Engineer: The target is the ATP synthase F1 complex delta/epsilon subunit N-terminal domain-containing protein from the Patescibacteria group: MLTCTITSAKETQEYKNIQSVTVPGISGAIQILSGHAEMFNLLNSGKVILEYTNKNKEEKEINNAQCYIANDKVTIIV

The starting nanobody, numbered sequentially, is: QVQLQESGGGLVQAGGSLRLSCAASAAISSFPLMGWYRQAPGKERAAAAAAIGPDITEAADSVKGRFTISRDNAKNTVYLQMNSLKPEDTAVYYCAAFDSSGGPKTYWGQGTQVTVSS

Computed backbone of the complex, before any changes:
Amino acid sequence: MLTCTITSAKETQEYKNIQSVTVPGISGAIQILSGHAEMFNLLNSGKVILEYTNKNKEEKEINNAQCYIANDKVTIIV
Amino acid sequence: QVQLQESGGGLVQAGGSLRLSCAASAAISSFPLMGWYRQAPGKERAAAAAAIGPDITEAADSVKGRFTISRDNAKNTVYLQMNSLKPEDTAVYYCAAFDSSGGPKTYWGQGTQVTVSS
């Protein structure tokens, strides 16, 4: 189970109970599941897709951003 | 509190080059990710232009091949070399550092203006 945080200079939003996060990596979409190794990526502008453990999905629009993945946490720095 | 200070901005003709510097008040080897963001006139959000980690450097598609990010740990400084500048590169450029050691926290600089004239 993942936590996803989208943070900027002005605000931070946290999303809990996440089964997967899909991000628009510069080399293509990356799906992040529980147990993912530590990773750093630059993201294109596009959609972050949050799939919750109840199978609901949300989409969040982002500009080019940075992504850090570790310890079942996905941090997107916009 | 970690402080980041950008410098090297200015006015440059299209096709020209600039090198931005970001001096940190703490050892930059302690940050798993640093990057350069930019905010164009009339926009409220910065967009990542380039990022650097321990084993990875990446640049956004719009600047790939033109911008190069690097670091000098001995000087606690991250650089952005900007070549072949275009008017659309006009923005305030911000240095950012991500600290994961106590939970996610991002430090931001105050910004340096880059203006590219046609």
């Amino acid at each position: 189970m993942l936590t996803c945080t989208i943070t900027s200079a002005k605000e931070t939003q946290e999303y809990k109970n996440i089964q997967s996060v899909t991000v628009p990596g510069i080399s293509g979409a990356i799906q992040i599941l529980s147990g993912h190794a530590e990773m750093f990526n630059l993201l294109n502008s596009g959609k972050v897709i949050l799939e919750y453990t109840n199978k609901n999905k949300e989409e969040k629009e982002i500009n080019n951003a940075q992504c850090y993945i570790a310890n079942d946490k996905v941090t997107i720095i916009v | 509190q970690v402080q980041l200070q950008e410098s090297g901005g200015g006015l440059v003709q299209a096709g020209g080059s600039l090198r931005l510097s970001c001096a940190a008040s703490a050892a930059i080897s302690s940050f798993p990710l640093m990057g350069w963001y930019r905010q164009a006139p009339g926009k409220e959000r910065a967009a990542a232009a380039a990022a650097i980690g321990p084993d990875i450097t990446e640049a956004a598609d719009s600047v790939k091949g033109r911008f190069t990010i690097s670091r000098d740990n001995a000087k606690n400084t991250v650089y952005l070399q900007m070549n072949s500048l275009k008017p659309e590169d006009t923005a305030v450029y911000y240095c950012a550092a991500f600290d994961s050691s106590g939970g996610p926290k991002t430090y931001w600089g105050q910004g340096t203006q880059v203006t590219v004239s046609s």

Analyst: All structures and effects on binding here are model predictions, with no assay behind them.

Engineer: What does L33A+P104W do to the nanobody?

Analyst: Predicted binding is weaker. In the template, our best design so far, L33 in CDR1 rests against target F40 and Q66, while P104 in CDR3 grazes target T75. The variant has no reliable pose, so neither the shrinking nor the added bulk can be singled out.

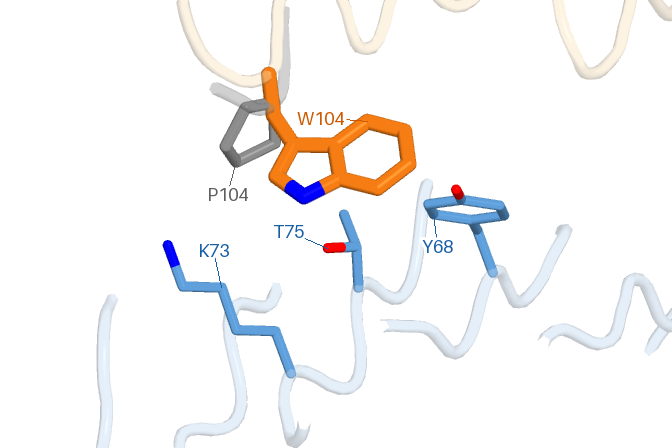
P104W overlaid on the earlier pose near target Y68, K73 and T75, with the old side chain gray, the new one orange and target residues blue. Dashes in these pictures mark polar contacts in a single prediction; the text follows the consensus of the predictions, so the two can differ.

Engineer: And L33I alone?

Analyst: Predicted affinity is about the same. Isoleucine, equally large and hydrophobic, meets target F40 and Q66 just as leucine does. We keep leucine.

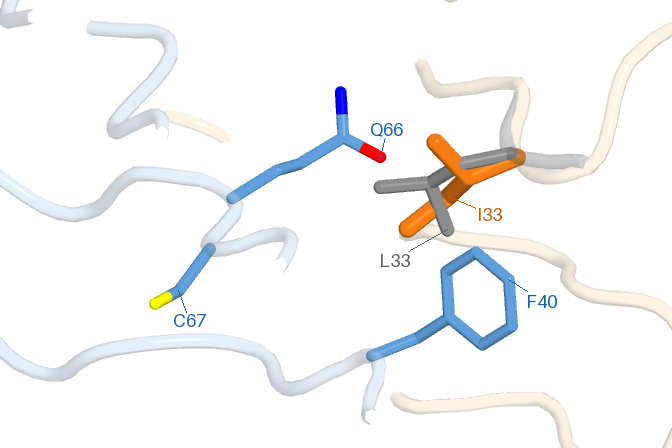
L33I beside target F40, Q66 and C67.

Engineer: How does P32G+A51V+P104S fare?

Analyst: It is less likely to bind, by the model. Binder P32 in CDR1 lies against target F40, and A51 in CDR2 against L42 and Q66. Losing two prolines could loosen the loops, or valine could crowd the interface, but no dependable pose emerges to tell us.

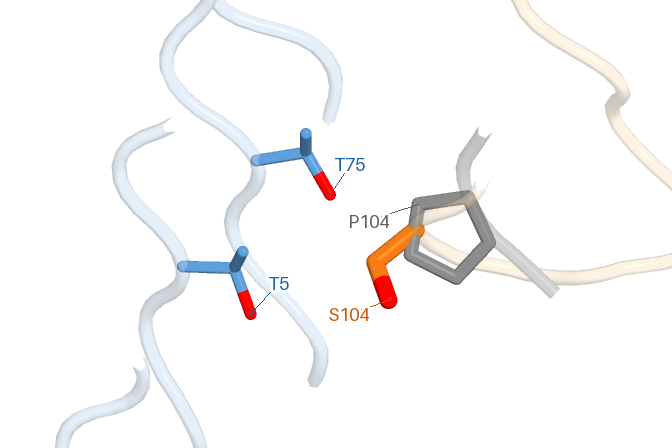
P104S with target T5 and T75.

Engineer: What about S100E, in CDR3?

Analyst: The score is essentially unchanged. Serine sits against target Y68, whereas glutamate only brushes Y68, A70 and K73, forming no salt bridge with that lysine. The template stays.

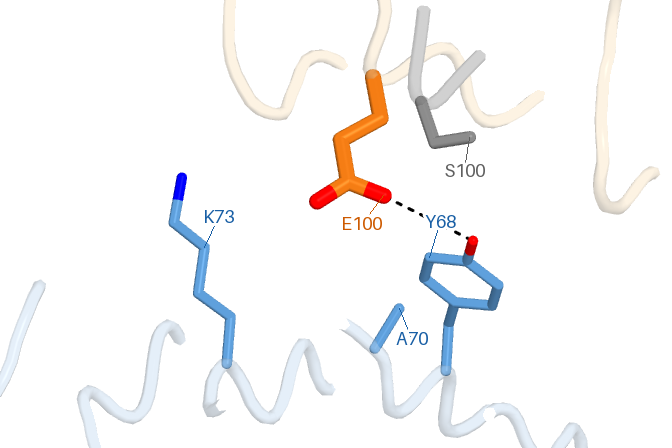
S100E near target Y68, A70 and K73.

Engineer: And P32L by itself?

Analyst: Predicted binding is stronger, and this becomes the template. The residue trades proline's contact with target F40 for one with Y68. Leucine's longer, flexible hydrocarbon side chain probably fits this aromatic patch better.

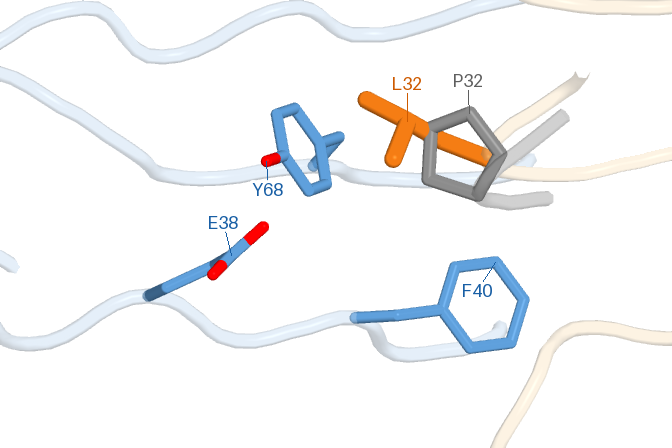
P32L among target E38, F40 and Y68.

Engineer: What happens with A51E+A59G, both in CDR2?

Analyst: This is expected to be a much weaker binder. In the template, A51 contacts target Q66 and A59 skims L42. The variant cannot be placed with confidence. Burying a charge at 51 may be costly, though glycine could also loosen the backbone.

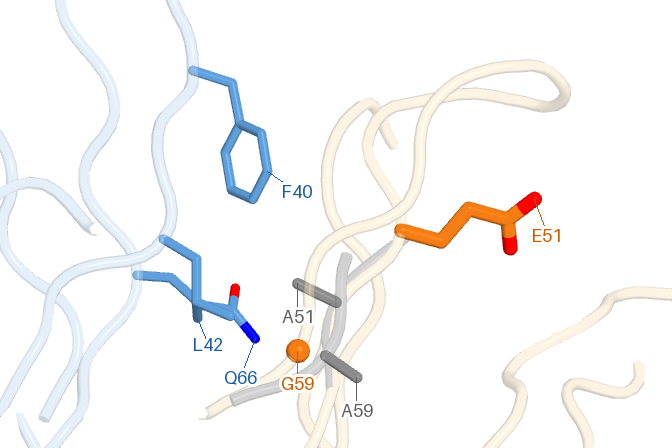
A51E+A59G overlaid on the earlier pose, with target F40, L42 and Q66.

Engineer: How about G35S+I52F+T106I, one swap in each CDR?

Analyst: Predicted affinity is higher, so all three carry forward. Binder G35 hardly reaches target Q66, but serine's hydroxyl hydrogen-bonds to it. I52 has no lasting contact, while phenylalanine meets the target's F40 and Y68 rings. Isoleucine at 106 turns threonine's faint contact with target T7 and I77 into hydrophobic packing on I77. Binder E44 also gains a hydrogen bond to target N63. Any of these could contribute.

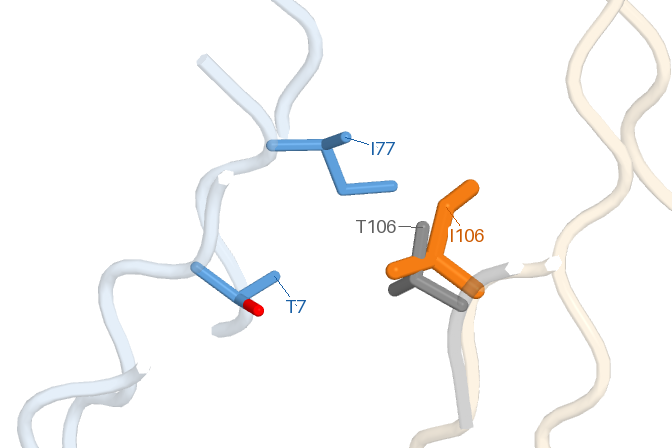
T106I beside target T7 and I77.

Engineer: What if we revert just one, with S35G?

Analyst: That is inferior by the score. The hydrogen bond to target Q66 disappears, and binder A50 settling against Q66 does not compensate. This isolates the serine as useful, probably through its hydroxyl, and it stays.

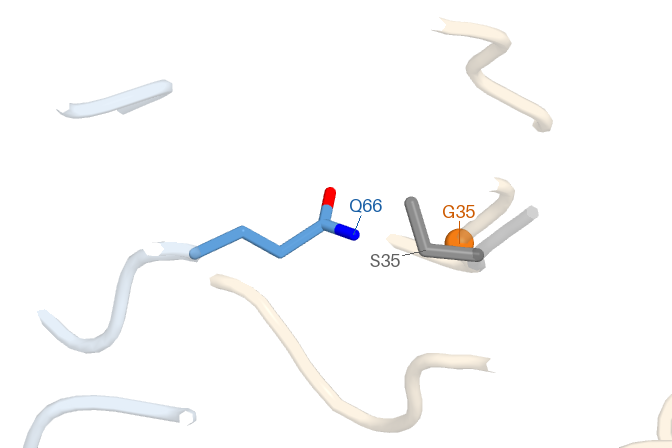
S35G next to target Q66.

Engineer: What comes of F52Y+E58D+A59P in CDR2?

Analyst: Predicted binding is weaker. Tyrosine at 52 keeps phenylalanine's contact with target F40 but loses Y68. The shorter aspartate at 58 still touches target L42, without glutamate's hydrogen bond to its backbone. Proline at 59 grazes only L42, where alanine also grazes I26. The losses at 52 and 58 are plausible causes, but cannot be separated.

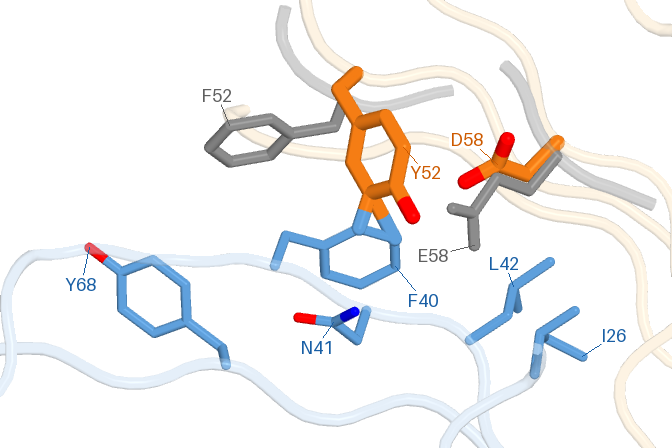
F52Y+E58D with target I26, F40, N41, L42 and Y68.

Engineer: And S35N?

Analyst: Predicted affinity is far lower. Serine's hydrogen bond to target Q66 gives way to no trustworthy pose at all. Asparagine can form hydrogen bonds too, so I suspect it is too large for the space.

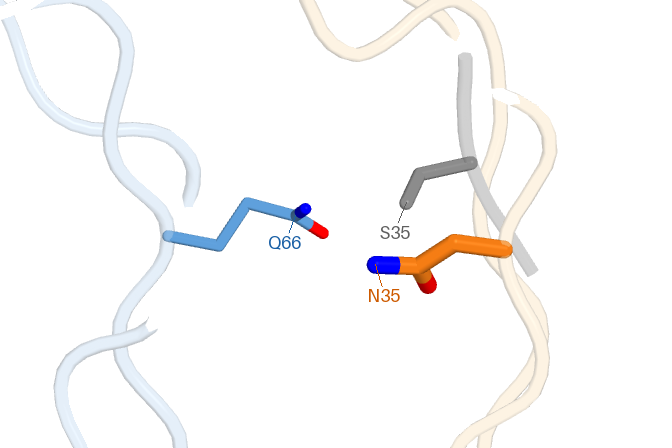
S35N beside target Q66.

Engineer: What does S100K do?

Analyst: The variant is more likely to bind, by the model, and becomes the template. Lysine keeps serine's contact with target Y68 and adds a salt bridge to E38, although binder L33 loses touch with Q66. Since glutamate here made no difference earlier, the gain probably comes from positive charge rather than length alone.

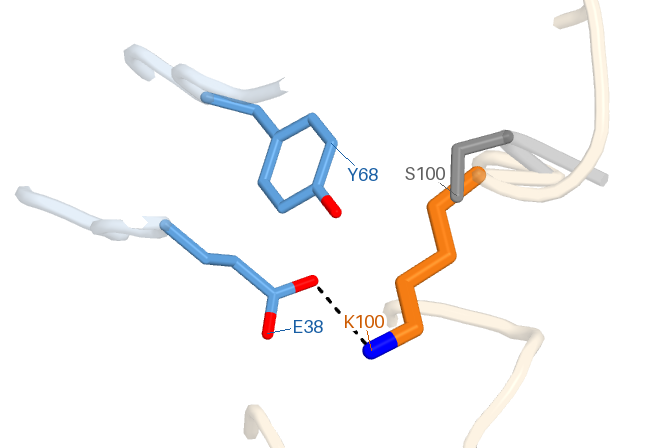
S100K with target E38 and Y68.

Engineer: How does F98Y, also in CDR3, compare?

Analyst: It is far inferior by the score. Phenylalanine lies against target Y68, T75 and I77, and tyrosine retains only Y68 and I77. Binder K100 also comes off Y68, while L32 picks it up. The added hydroxyl may be hard to accommodate, but these modest shifts do not fully explain so large a drop.

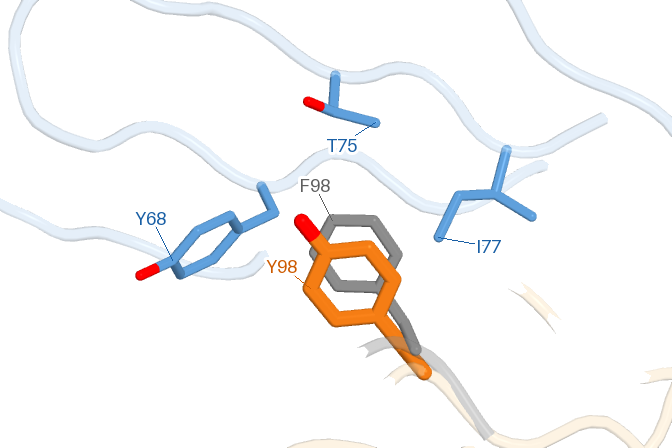
F98Y near target Y68, T75 and I77.

Engineer: And S35N+E58Y+A59E?

Analyst: Predicted binding is much weaker, with no credible pose. The swaps replace S35 and E58, which hydrogen-bond to target Q66 and the L42 backbone, and A59, which skims I26 and L42. S35N alone causes a similar drop, so we learn little about the other two.

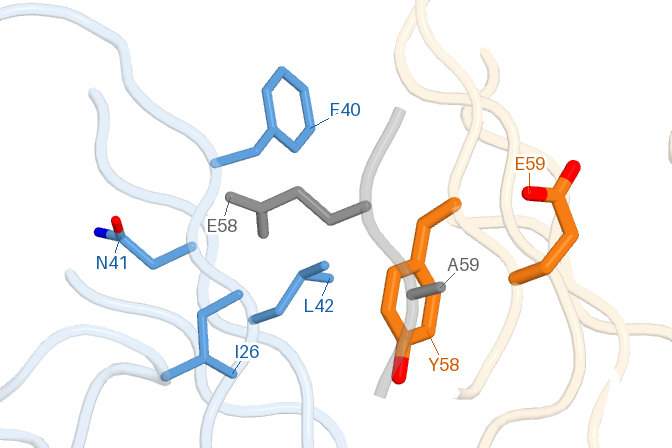
E58Y+A59E with target I26, F40, N41 and L42.

Engineer: What about L33A+A50V?

Analyst: This is expected to be a stronger binder, and both swaps enter the template. Alanine at 33 preserves leucine's contact with target F40. At 50 in CDR2, alanine barely reaches target L42 and Q66, while valine nestles against the hydrophobic F40 and L42. Binder L32 also gains contact with F40 and Y68. Shrinking one side chain may make room for the other, though neither swap is isolated.

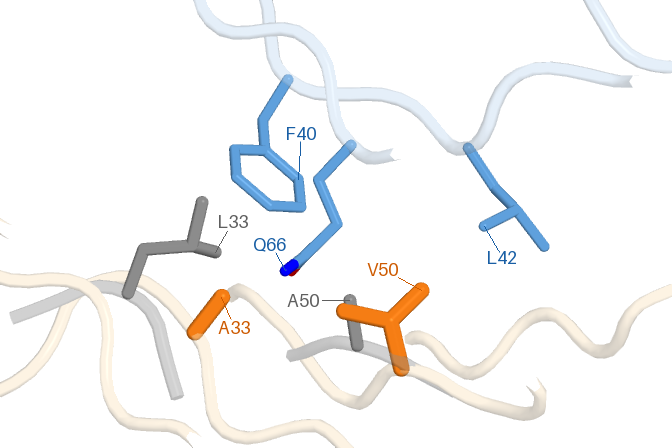
A50V+L33A near target F40, L42 and Q66.

Engineer: What does V50A+K105Y give?

Analyst: Predicted affinity hardly moves, so the template stands. Alanine at 50 keeps target F40 but gives up L42, and neither residue at 105 in CDR3 touches the target consistently. Binder E44 and R45 gain hydrogen bonds to target N63, and R45 another to the V78 backbone, while W108 leaves I77. These changes may offset one another.

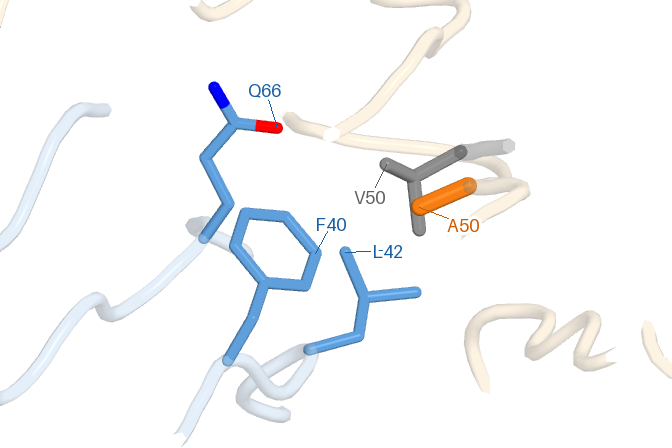
V50A with target F40, L42 and Q66.

Engineer: And V50A+I56R?

Analyst: It is less likely to bind, by the model. Position 50 goes from packing against target F40 and L42 to just brushing L42 and Q66. In CDR2, arginine at 56 hydrogen-bonds to the F40 backbone, where isoleucine has no stable contact. Binder F52 gains target N41 and L42, but K100 loses Y68. The lost packing may outweigh the gains, yet V50A is tolerated alongside K105Y, so it cannot simply take the blame.

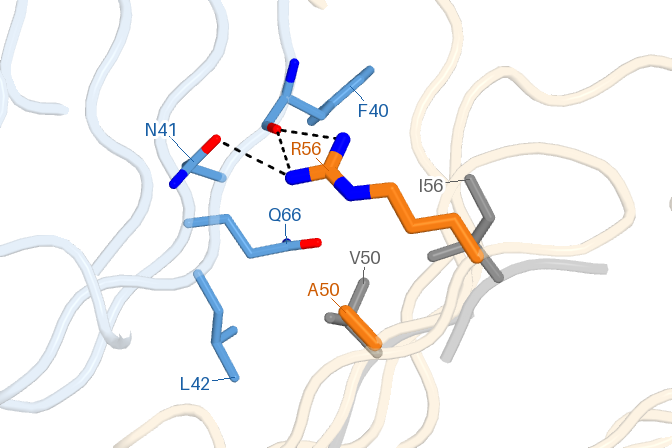
V50A+I56R among target F40, N41, L42 and Q66.

Engineer: How does S35E fare?

Analyst: Predicted binding is far weaker. Glutamate still hydrogen-bonds to target Q66 and now reaches F40 and L42, but the pose shifts. Binder framework residue Y37 loses its hydrogen bonds to the Q66 and I77 backbones and its packing on I77. New contacts from binder Y37 and A47 to target L42, and from E44 to N63, do not make up for that. As with asparagine, the side chain seems too big, and this one also brings charge to a hydrophobic patch.

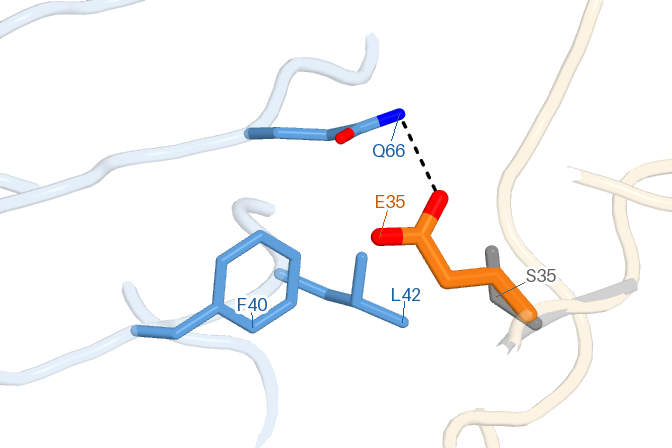
S35E with target F40, L42 and Q66, the old binder overlaid on the new pose.

Engineer: Which design is best overall?

Analyst: The template carrying P32L+L33A+G35S+A50V+I52F+S100K+T106I. Its predicted binding is far stronger than the starting nanobody's, and its interface is modelled with confidence.

Its sequence is: QVQLQESGGGLVQAGGSLRLSCAASAAISSFLAMSWYRQAPGKERAAAAVAFGPDITEAADSVKGRFTISRDNAKNTVYLQMNSLKPEDTAVYYCAAFDKSGGPKIYWGQGTQVTVSS

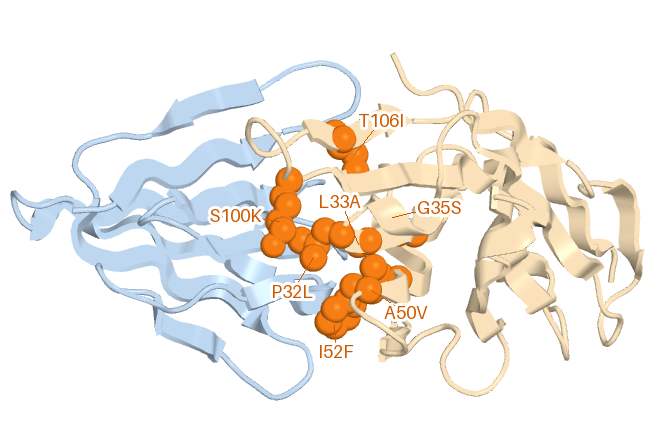
The final complex, with the target pale blue, the binder pale orange and side chains that differ from the start as orange spheres.

Engineer: So what does this target want from a binder?

Analyst: The predictions favor hydrophobic cover over target F40, L42, Y68 and I77. Binder L32, A33, V50 and F52 surround F40, with V50 also reaching L42 and L32 reaching Y68. F98 spans F40, Y68 and I77, while I106 and W108 add to the packing on I77. Of these, leucine at 32 and phenylalanine at 98 have support from single swaps.

They also favor well-placed polar groups: a small hydroxyl at binder 35 for target Q66, a long positive side chain at 100 for E38, and probably glutamate at 58 for the L42 backbone. The framework matters too, with binder Y37 hydrogen-bonding to target Q66 and I77, and A47 to the N64 backbone.

The model disfavors glycine, asparagine or glutamate at 35, and tyrosine at 98. Larger residues at 51 are suspect, though seen only in combinations. An added contact is no guarantee of higher predicted affinity, especially when existing ones are lost.